Side-chain replacements in a minibinder against Protein yippee-like

The surface of Protein yippee-like covered by the binder centred on a loop bearing isoleucine and serine side chains and a nearby helix bearing a tyrosine. It thus offered both nonpolar area and hydrogen-bonding partners to the 65-residue, three-helix minibinder.

Target sequence: MVKVTKSKTFQAYLPNCHRTYSCVHCRAHLANHDELISKSFQGSQGRAYLFNSVVNVGCGPAEERVLLTGLHAVADIYCENCKTTLGWKYEHAFESSQKYKEGKFIIELAHMVKDNGWE

Starting binder sequence: GPGSSEELKEAYKNFKRELEKLKKRLNPVQRKIIEELEQDLKKLEGEEARKMMAAILENARDMLQ

Here is the predicted structure of the unmutated complex.
Amino acid sequence: MVKVTKSKTFQAYLPNCHRTYSCVHCRAHLANHDELISKSFQGSQGRAYLFNSVVNVGCGPAEERVLLTGLHAVADIYCENCKTTLGWKYEHAFESSQKYKEGKFIIELAHMVKDNGWE
Amino acid sequence: GPGSSEELKEAYKNFKRELEKLKKRLNPVQRKIIEELEQDLKKLEGEEARKMMAAILENARDMLQ
């Protein structure tokens, strides 16, 4: 029986035994599939996924935008390693039914690849 | 009408039945989000409760797409 040992850097890494998404440009780890909330989002580059948490991601300033689900405050996000644009982070949702998105991250599929653990 | 107390009770019953089916298919992160919304629902009454029940089911179905 083989047990995969977790990395020591919790905020910058994902365990090797998990299904992960990585940056398409530099292969930095971005998210664990177990943190996926929804696949039913859209960005300017096509389909996008909503994640509960991500790693190796930087945030720009928050700005108010009118999205399909109403007014939100969002910040663009980018790969911390290579600086390519990834999507956005929800900072504030004004509708109560949308509040679950606060603190959550959108990454567009065009910017990521399935990397480890997909079998 | 659709605002009566008896209709709201029936709506809750139907909501709980349907939501439990969806929750079985959710991952732990998704389930925790839905359960937090359920706690928010308990604080609502009347039309606000109906709107939240519909939104919770819509969110859960969206998570499963």

All structures and outcomes came from computational assessment of the interface, with no experimental measurement.

Initially, binder N27 and Q30 hydrogen-bonded to the target backbone at L36 and I37, respectively. Binder Q30, I33 and M63 lay against target I37, and binder I33 and N59 against target Y100. Binder V29 met target N52, binder M52 met target S96, and binder D62 hydrogen-bonded to target S38 and S40, the latter also bonding to binder Q65. Each candidate was made from the running best, at first this starting design.

The first candidate, N59D with D62P in binder helix 3, scored far below the start. No reliable pose emerged to compare with the former contacts at target Y100, S38 and S40. Proline lacks aspartate's hydrogen-bonding side chain and may have distorted the helix, although its effect was not isolated.

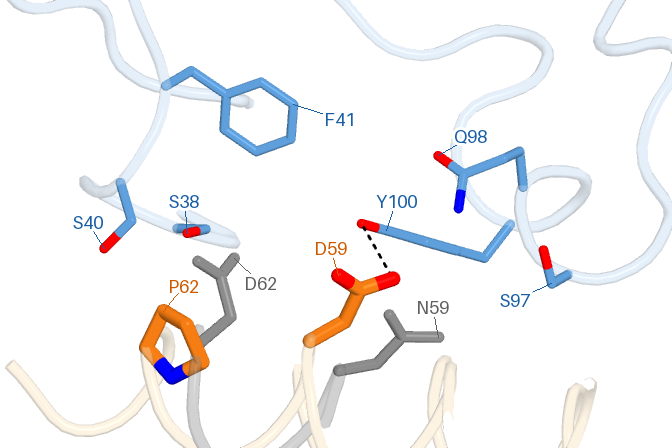
N59D and D62P near target S38, S40 and Y100, with old side chains gray, new ones orange and target residues blue. In every panel, a dashed line is a polar contact in that particular model; the text follows the consensus of the predictions, so the two can differ.

With Q30N alone, in helix 2, the modelled interface deteriorated sharply, and the binder could not be placed with confidence. Asparagine keeps the amide but is one methylene shorter, suggesting that reaching target I37 required glutamine's length.

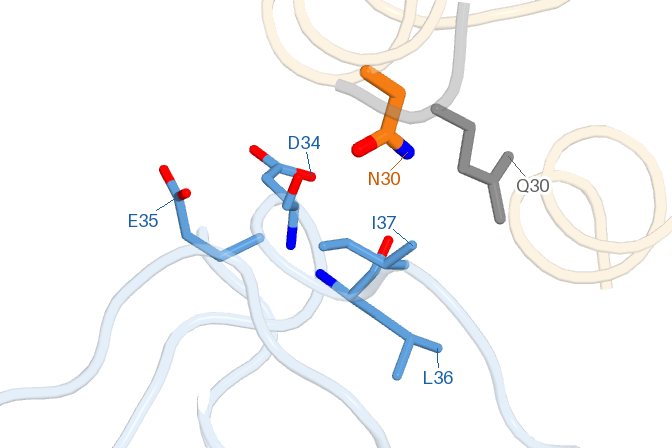
Q30N beside target L36 and I37.

Pairing L37A in helix 2 with N59D also scored far below the start. The binder adopted a different pose: its residue 37 left the edge of target Y100 for S40, while its residue 59 exchanged target Y100 for hydrogen bonds with S38, S40 and the K39 backbone. The new carboxylate may have preferred this polar loop to an aromatic ring.

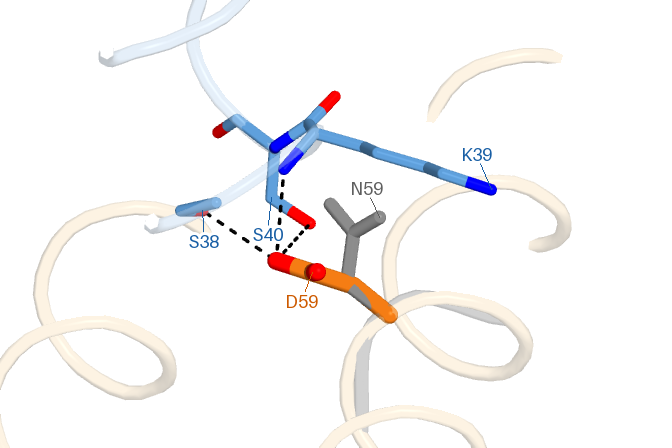
N59D with target S38, K39 and S40, the old binder laid onto the new pose.

N27T with D62E improved the modelled interface and became the running best. In the binder loop, T27 only grazed target L36, losing the hydrogen bond, and binder E62 rested against target S40 in place of aspartate's serine bonds. Binder L37, however, now leaned on target Y100, which may have outweighed those losses.

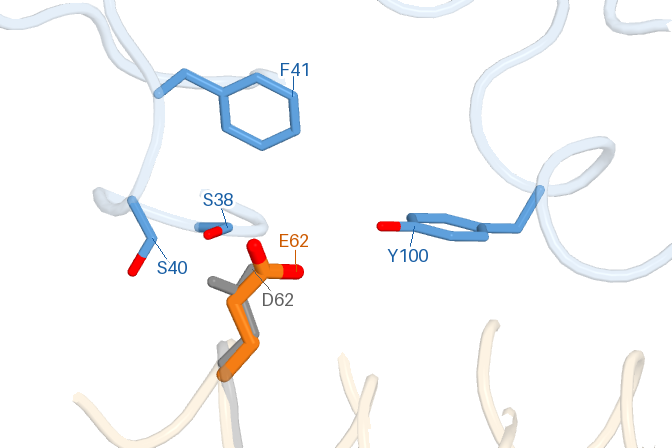
D62E near target S38 and S40.

N59V scored above the running best and was carried forward. Both side chains contacted target Y100, so the gain probably reflected a better match between nonpolar valine and the tyrosine ring than the amide had offered.

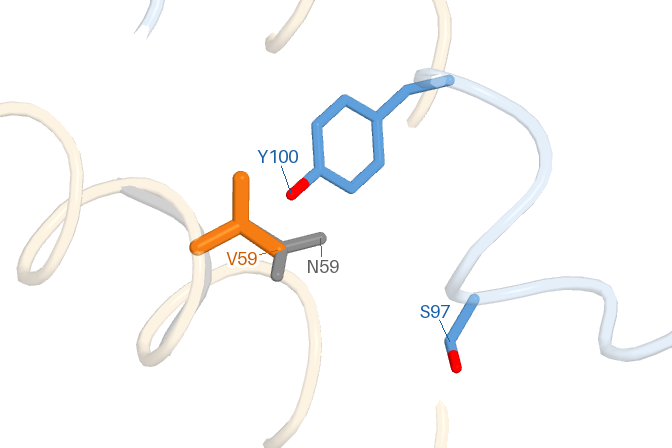
N59V beside target S97 and Y100.

After I33D in helix 2 and Q65E at the C terminus, the modelled interface deteriorated severely, leaving no dependable pose. Binder I33 had bridged target I37 and Y100, where burying a charge would probably be costly. Disturbance of the bond from binder Q65 to target S40 could also have contributed.

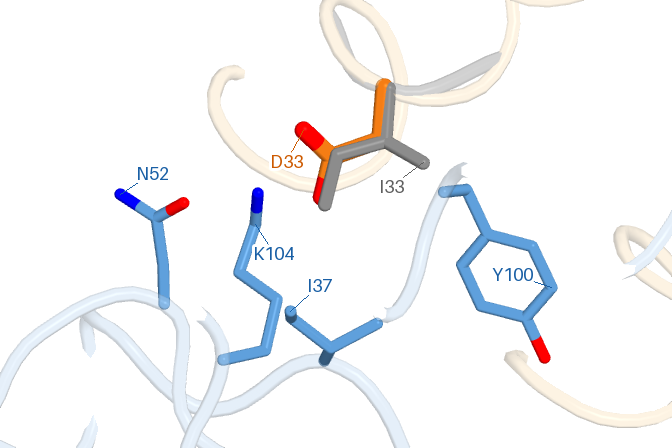
I33D among target I37, Y100 and K104, the variant laid onto the earlier pose.

The candidate carrying T27W and V59F scored far below the running best. Binder W27 reached target H33 instead of L36, and binder F59 touched target I37 as well as Y100, but a backbone hydrogen bond between binder E62 and target S40 disappeared. The larger rings may have prevented close seating.

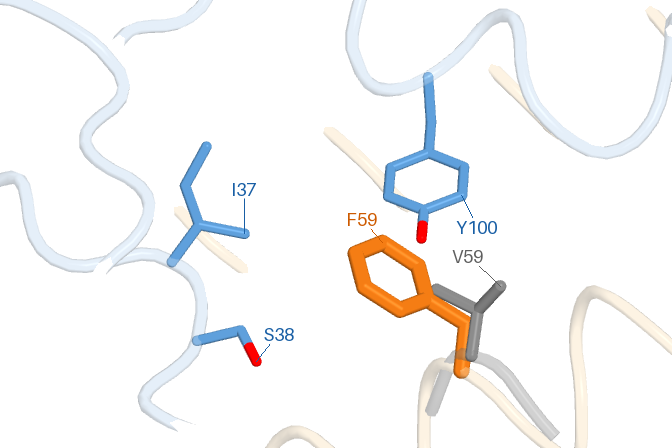
V59F with target I37, S38 and Y100.

Introducing Q30F and M63W made the modelled interface deteriorate greatly. The original residues had flanked target I37 from helices 2 and 3, whereas the variant had no trustworthy placement. Crowding and the removal of glutamine's hydrogen-bonding amide were both plausible causes.

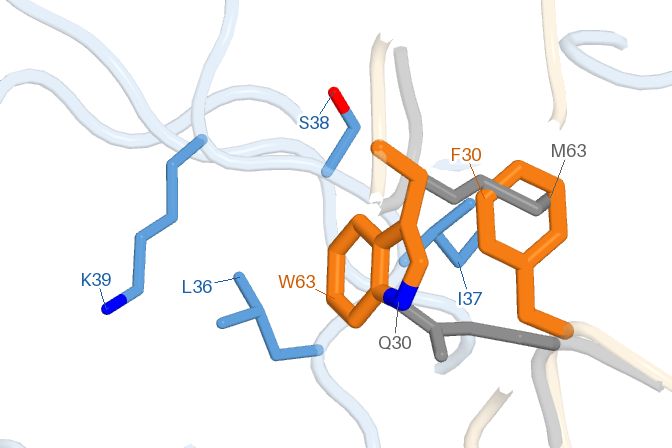
Q30F and M63W around target I37, the variant laid onto the earlier pose.

L37M with E62D scored above the running best and succeeded it. Binder M37 kept the contact with target Y100, the restored D62 regained hydrogen bonds to target S38 and S40, and binder I33 now reached target K104. Flexible methionine may have preserved the packing while the shorter acid fitted the serines, but their contributions were not separated.

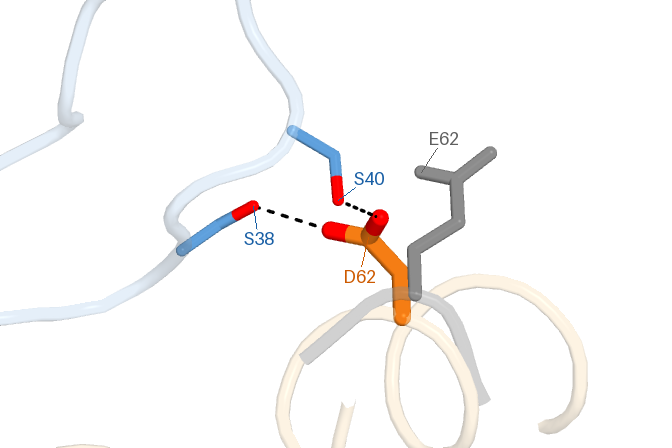
E62D beside target S38 and S40.

The modelled interface deteriorated markedly with F15H and M52V. In helix 3, valine lost methionine's contacts with target S96 and S97, presumably for lack of reach. Binder position 15, in helix 1, had no persistent target contact in either form, although histidine might have unsettled the binder's fold.

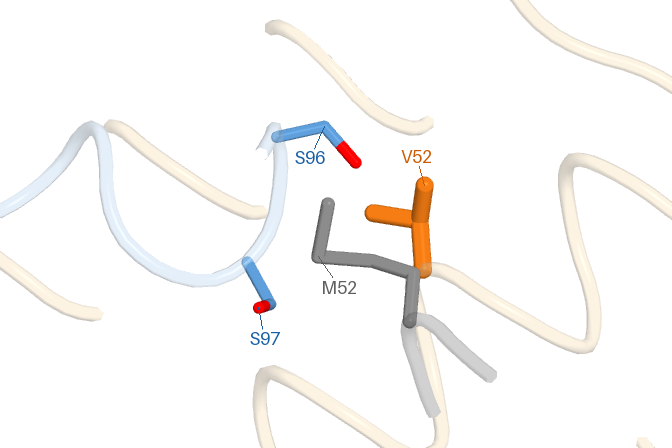
M52V near target S96 and S97.

Q30R combined with V59N scored far below the running best. Arginine moved the backbone hydrogen bond from target I37 to L36, while binder V29 and I33 lost contact with target E35 and K104, respectively. Binder N59 still met target Y100, but it reversed an earlier gain, so arginine was probably not solely responsible.

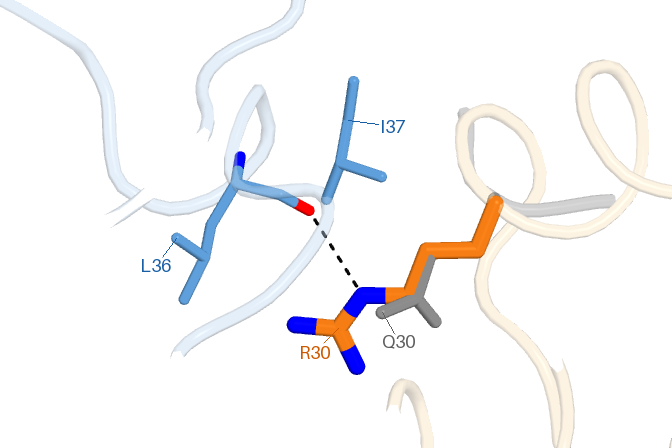
Q30R with target L36 and I37.

G3P and E38I left the modelled interface essentially unchanged and were not retained. These positions, in the binder's N-terminal loop and helix 2, made no lasting target contact before or after.

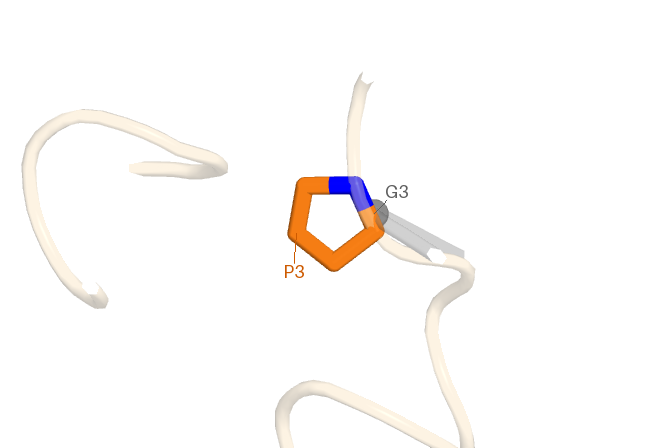
G3P, with no target residue close enough to draw.

With V29A and M63I, the candidate scored far below the running best. In helix 2, alanine gave up valine's contacts with target E35 and N52 and merely brushed D34. Binder I63 still met target I37, but neighbouring binder D62 lost its bonds to target S38 and S40. Either loss could have mattered.

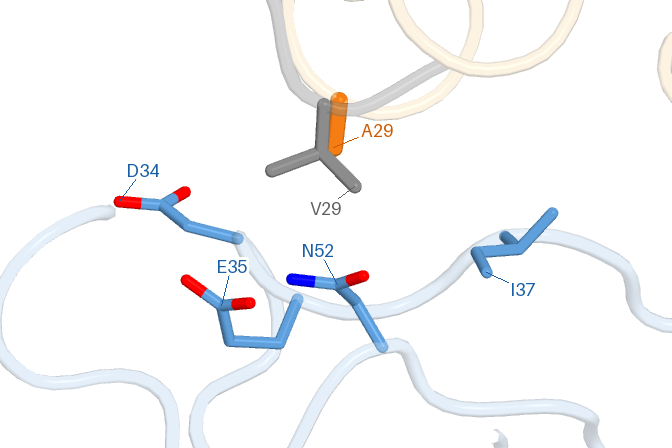
V29A near target D34, E35 and N52.

I33V scored about level with the running best, which was kept. Valine held target I37 and Y100 but no longer reached K104, suggesting that the lysine contact was dispensable.

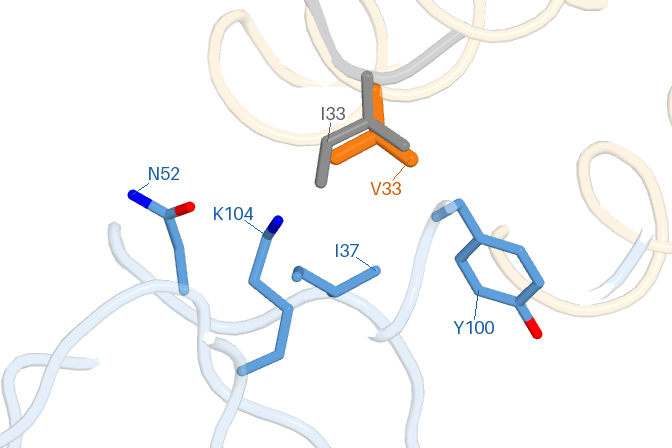
I33V among target I37, Y100 and K104.

L41A made no appreciable difference to the modelled interface and was not adopted. Neither side chain at this helix 2 position steadily engaged the target.

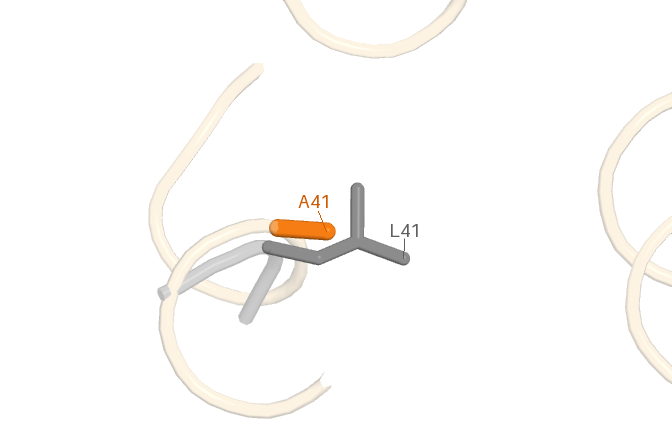
L41A, with no target residue within drawing distance.

A55R and D62P, both in helix 3, caused a large deterioration of the modelled interface. Where alanine had skimmed target S97, arginine lay against S97 and Y100, and in the shifted pose binder M63 reached target K39. However, proline lost the serine hydrogen bonds, and binder I33 and M52 parted from target K104 and S96, respectively. The added packing apparently could not compensate.

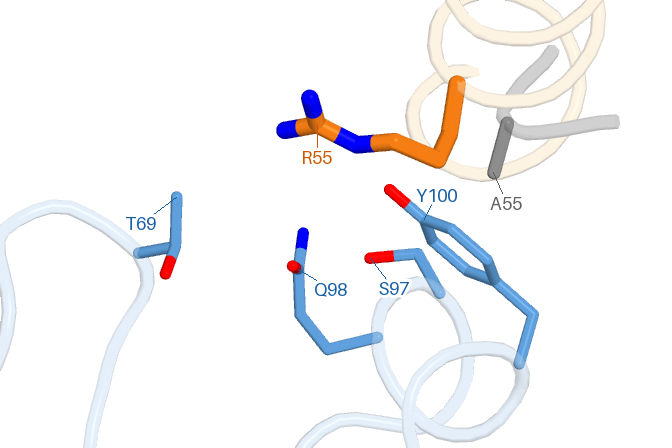
A55R beside target S97 and Y100.

V29A together with A55V scored far below the running best. Binder V55 made fuller contact with target S97, while binder A29 again lost target E35 and N52. The recurrence implicated the shortening of residue 29, although it was never tested alone.

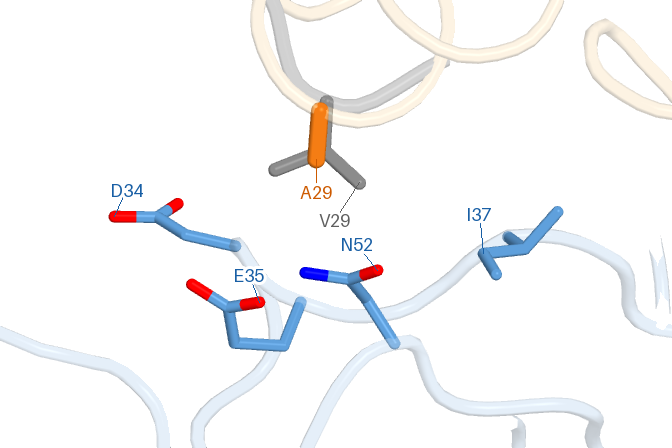
V29A with target D34, E35 and N52.

M37W with A55T scored below the running best. Tryptophan added target S97 to the existing Y100 contact, and threonine, like alanine, scarcely reached S97. These contacts did not explain the decline.

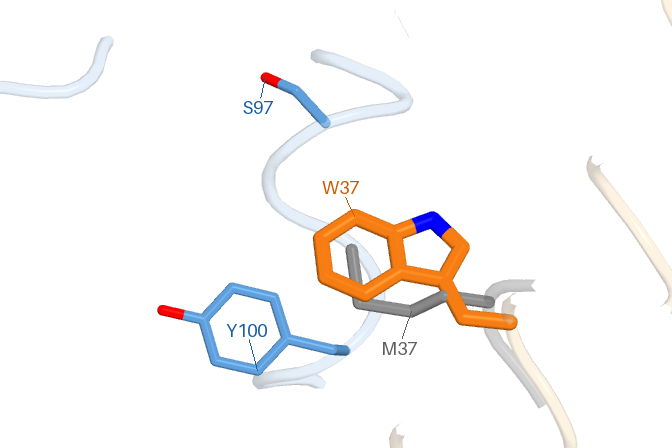
M37W near target S97 and Y100.

Q30M and M52F scored on a par with the running best and were not carried forward. Binder M30 packed against target I37 instead of bonding to its backbone, and binder F52 preserved the contacts with target S96 and S97. Packing may have substituted for the hydrogen bond, or the replacements may have offset each other.

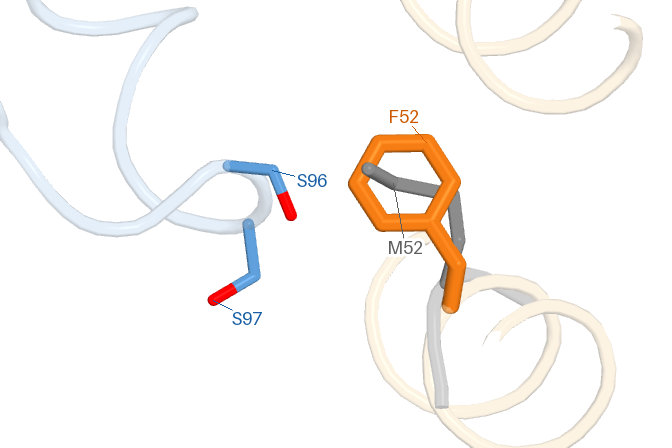
M52F beside target S96 and S97.

The best design overall was therefore the one produced by L37M and E62D. It differed from the start by N27T, L37M and N59V, scored far above it, and had a confidently predicted interface.

Final binder sequence: GPGSSEELKEAYKNFKRELEKLKKRLTPVQRKIIEEMEQDLKKLEGEEARKMMAAILEVARDMLQ

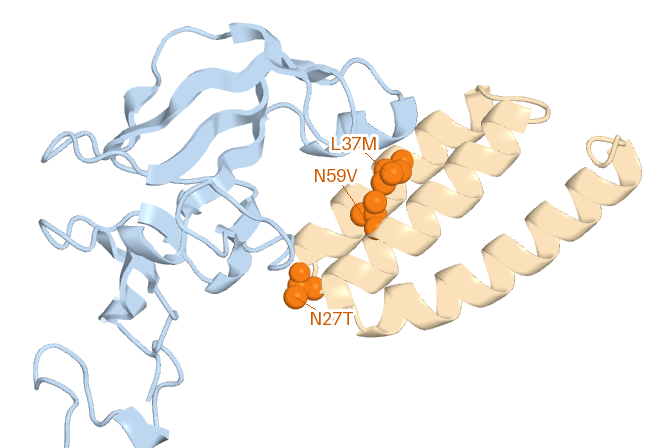
The final complex, with the target pale blue, the binder pale orange and side chains differing from the start as orange spheres.

Taken together, the predictions favored moderately sized nonpolar side chains over target I37 and Y100: isoleucine or valine at binder position 33, methionine at 37 and 63, and valine at 59, the only gain traced to a single replacement. They also favored enough reach at the edges, with binder V29 against target E35 and N52, and methionine or possibly phenylalanine at binder position 52 against target S96 and S97. Along the target loop, the preferred arrangement had binder Q30, or perhaps methionine, reaching target I37, binder D62 bonding to target S38 and S40, and binder Q65 bonding to target S40. The choices to avoid, inferred mostly from paired replacements, were shortened side chains at binder positions 29, 30 and 52, acids at 33 and 59, arginine at 30, proline at 62, and aromatic bulk at 30, 37, 59 and 63.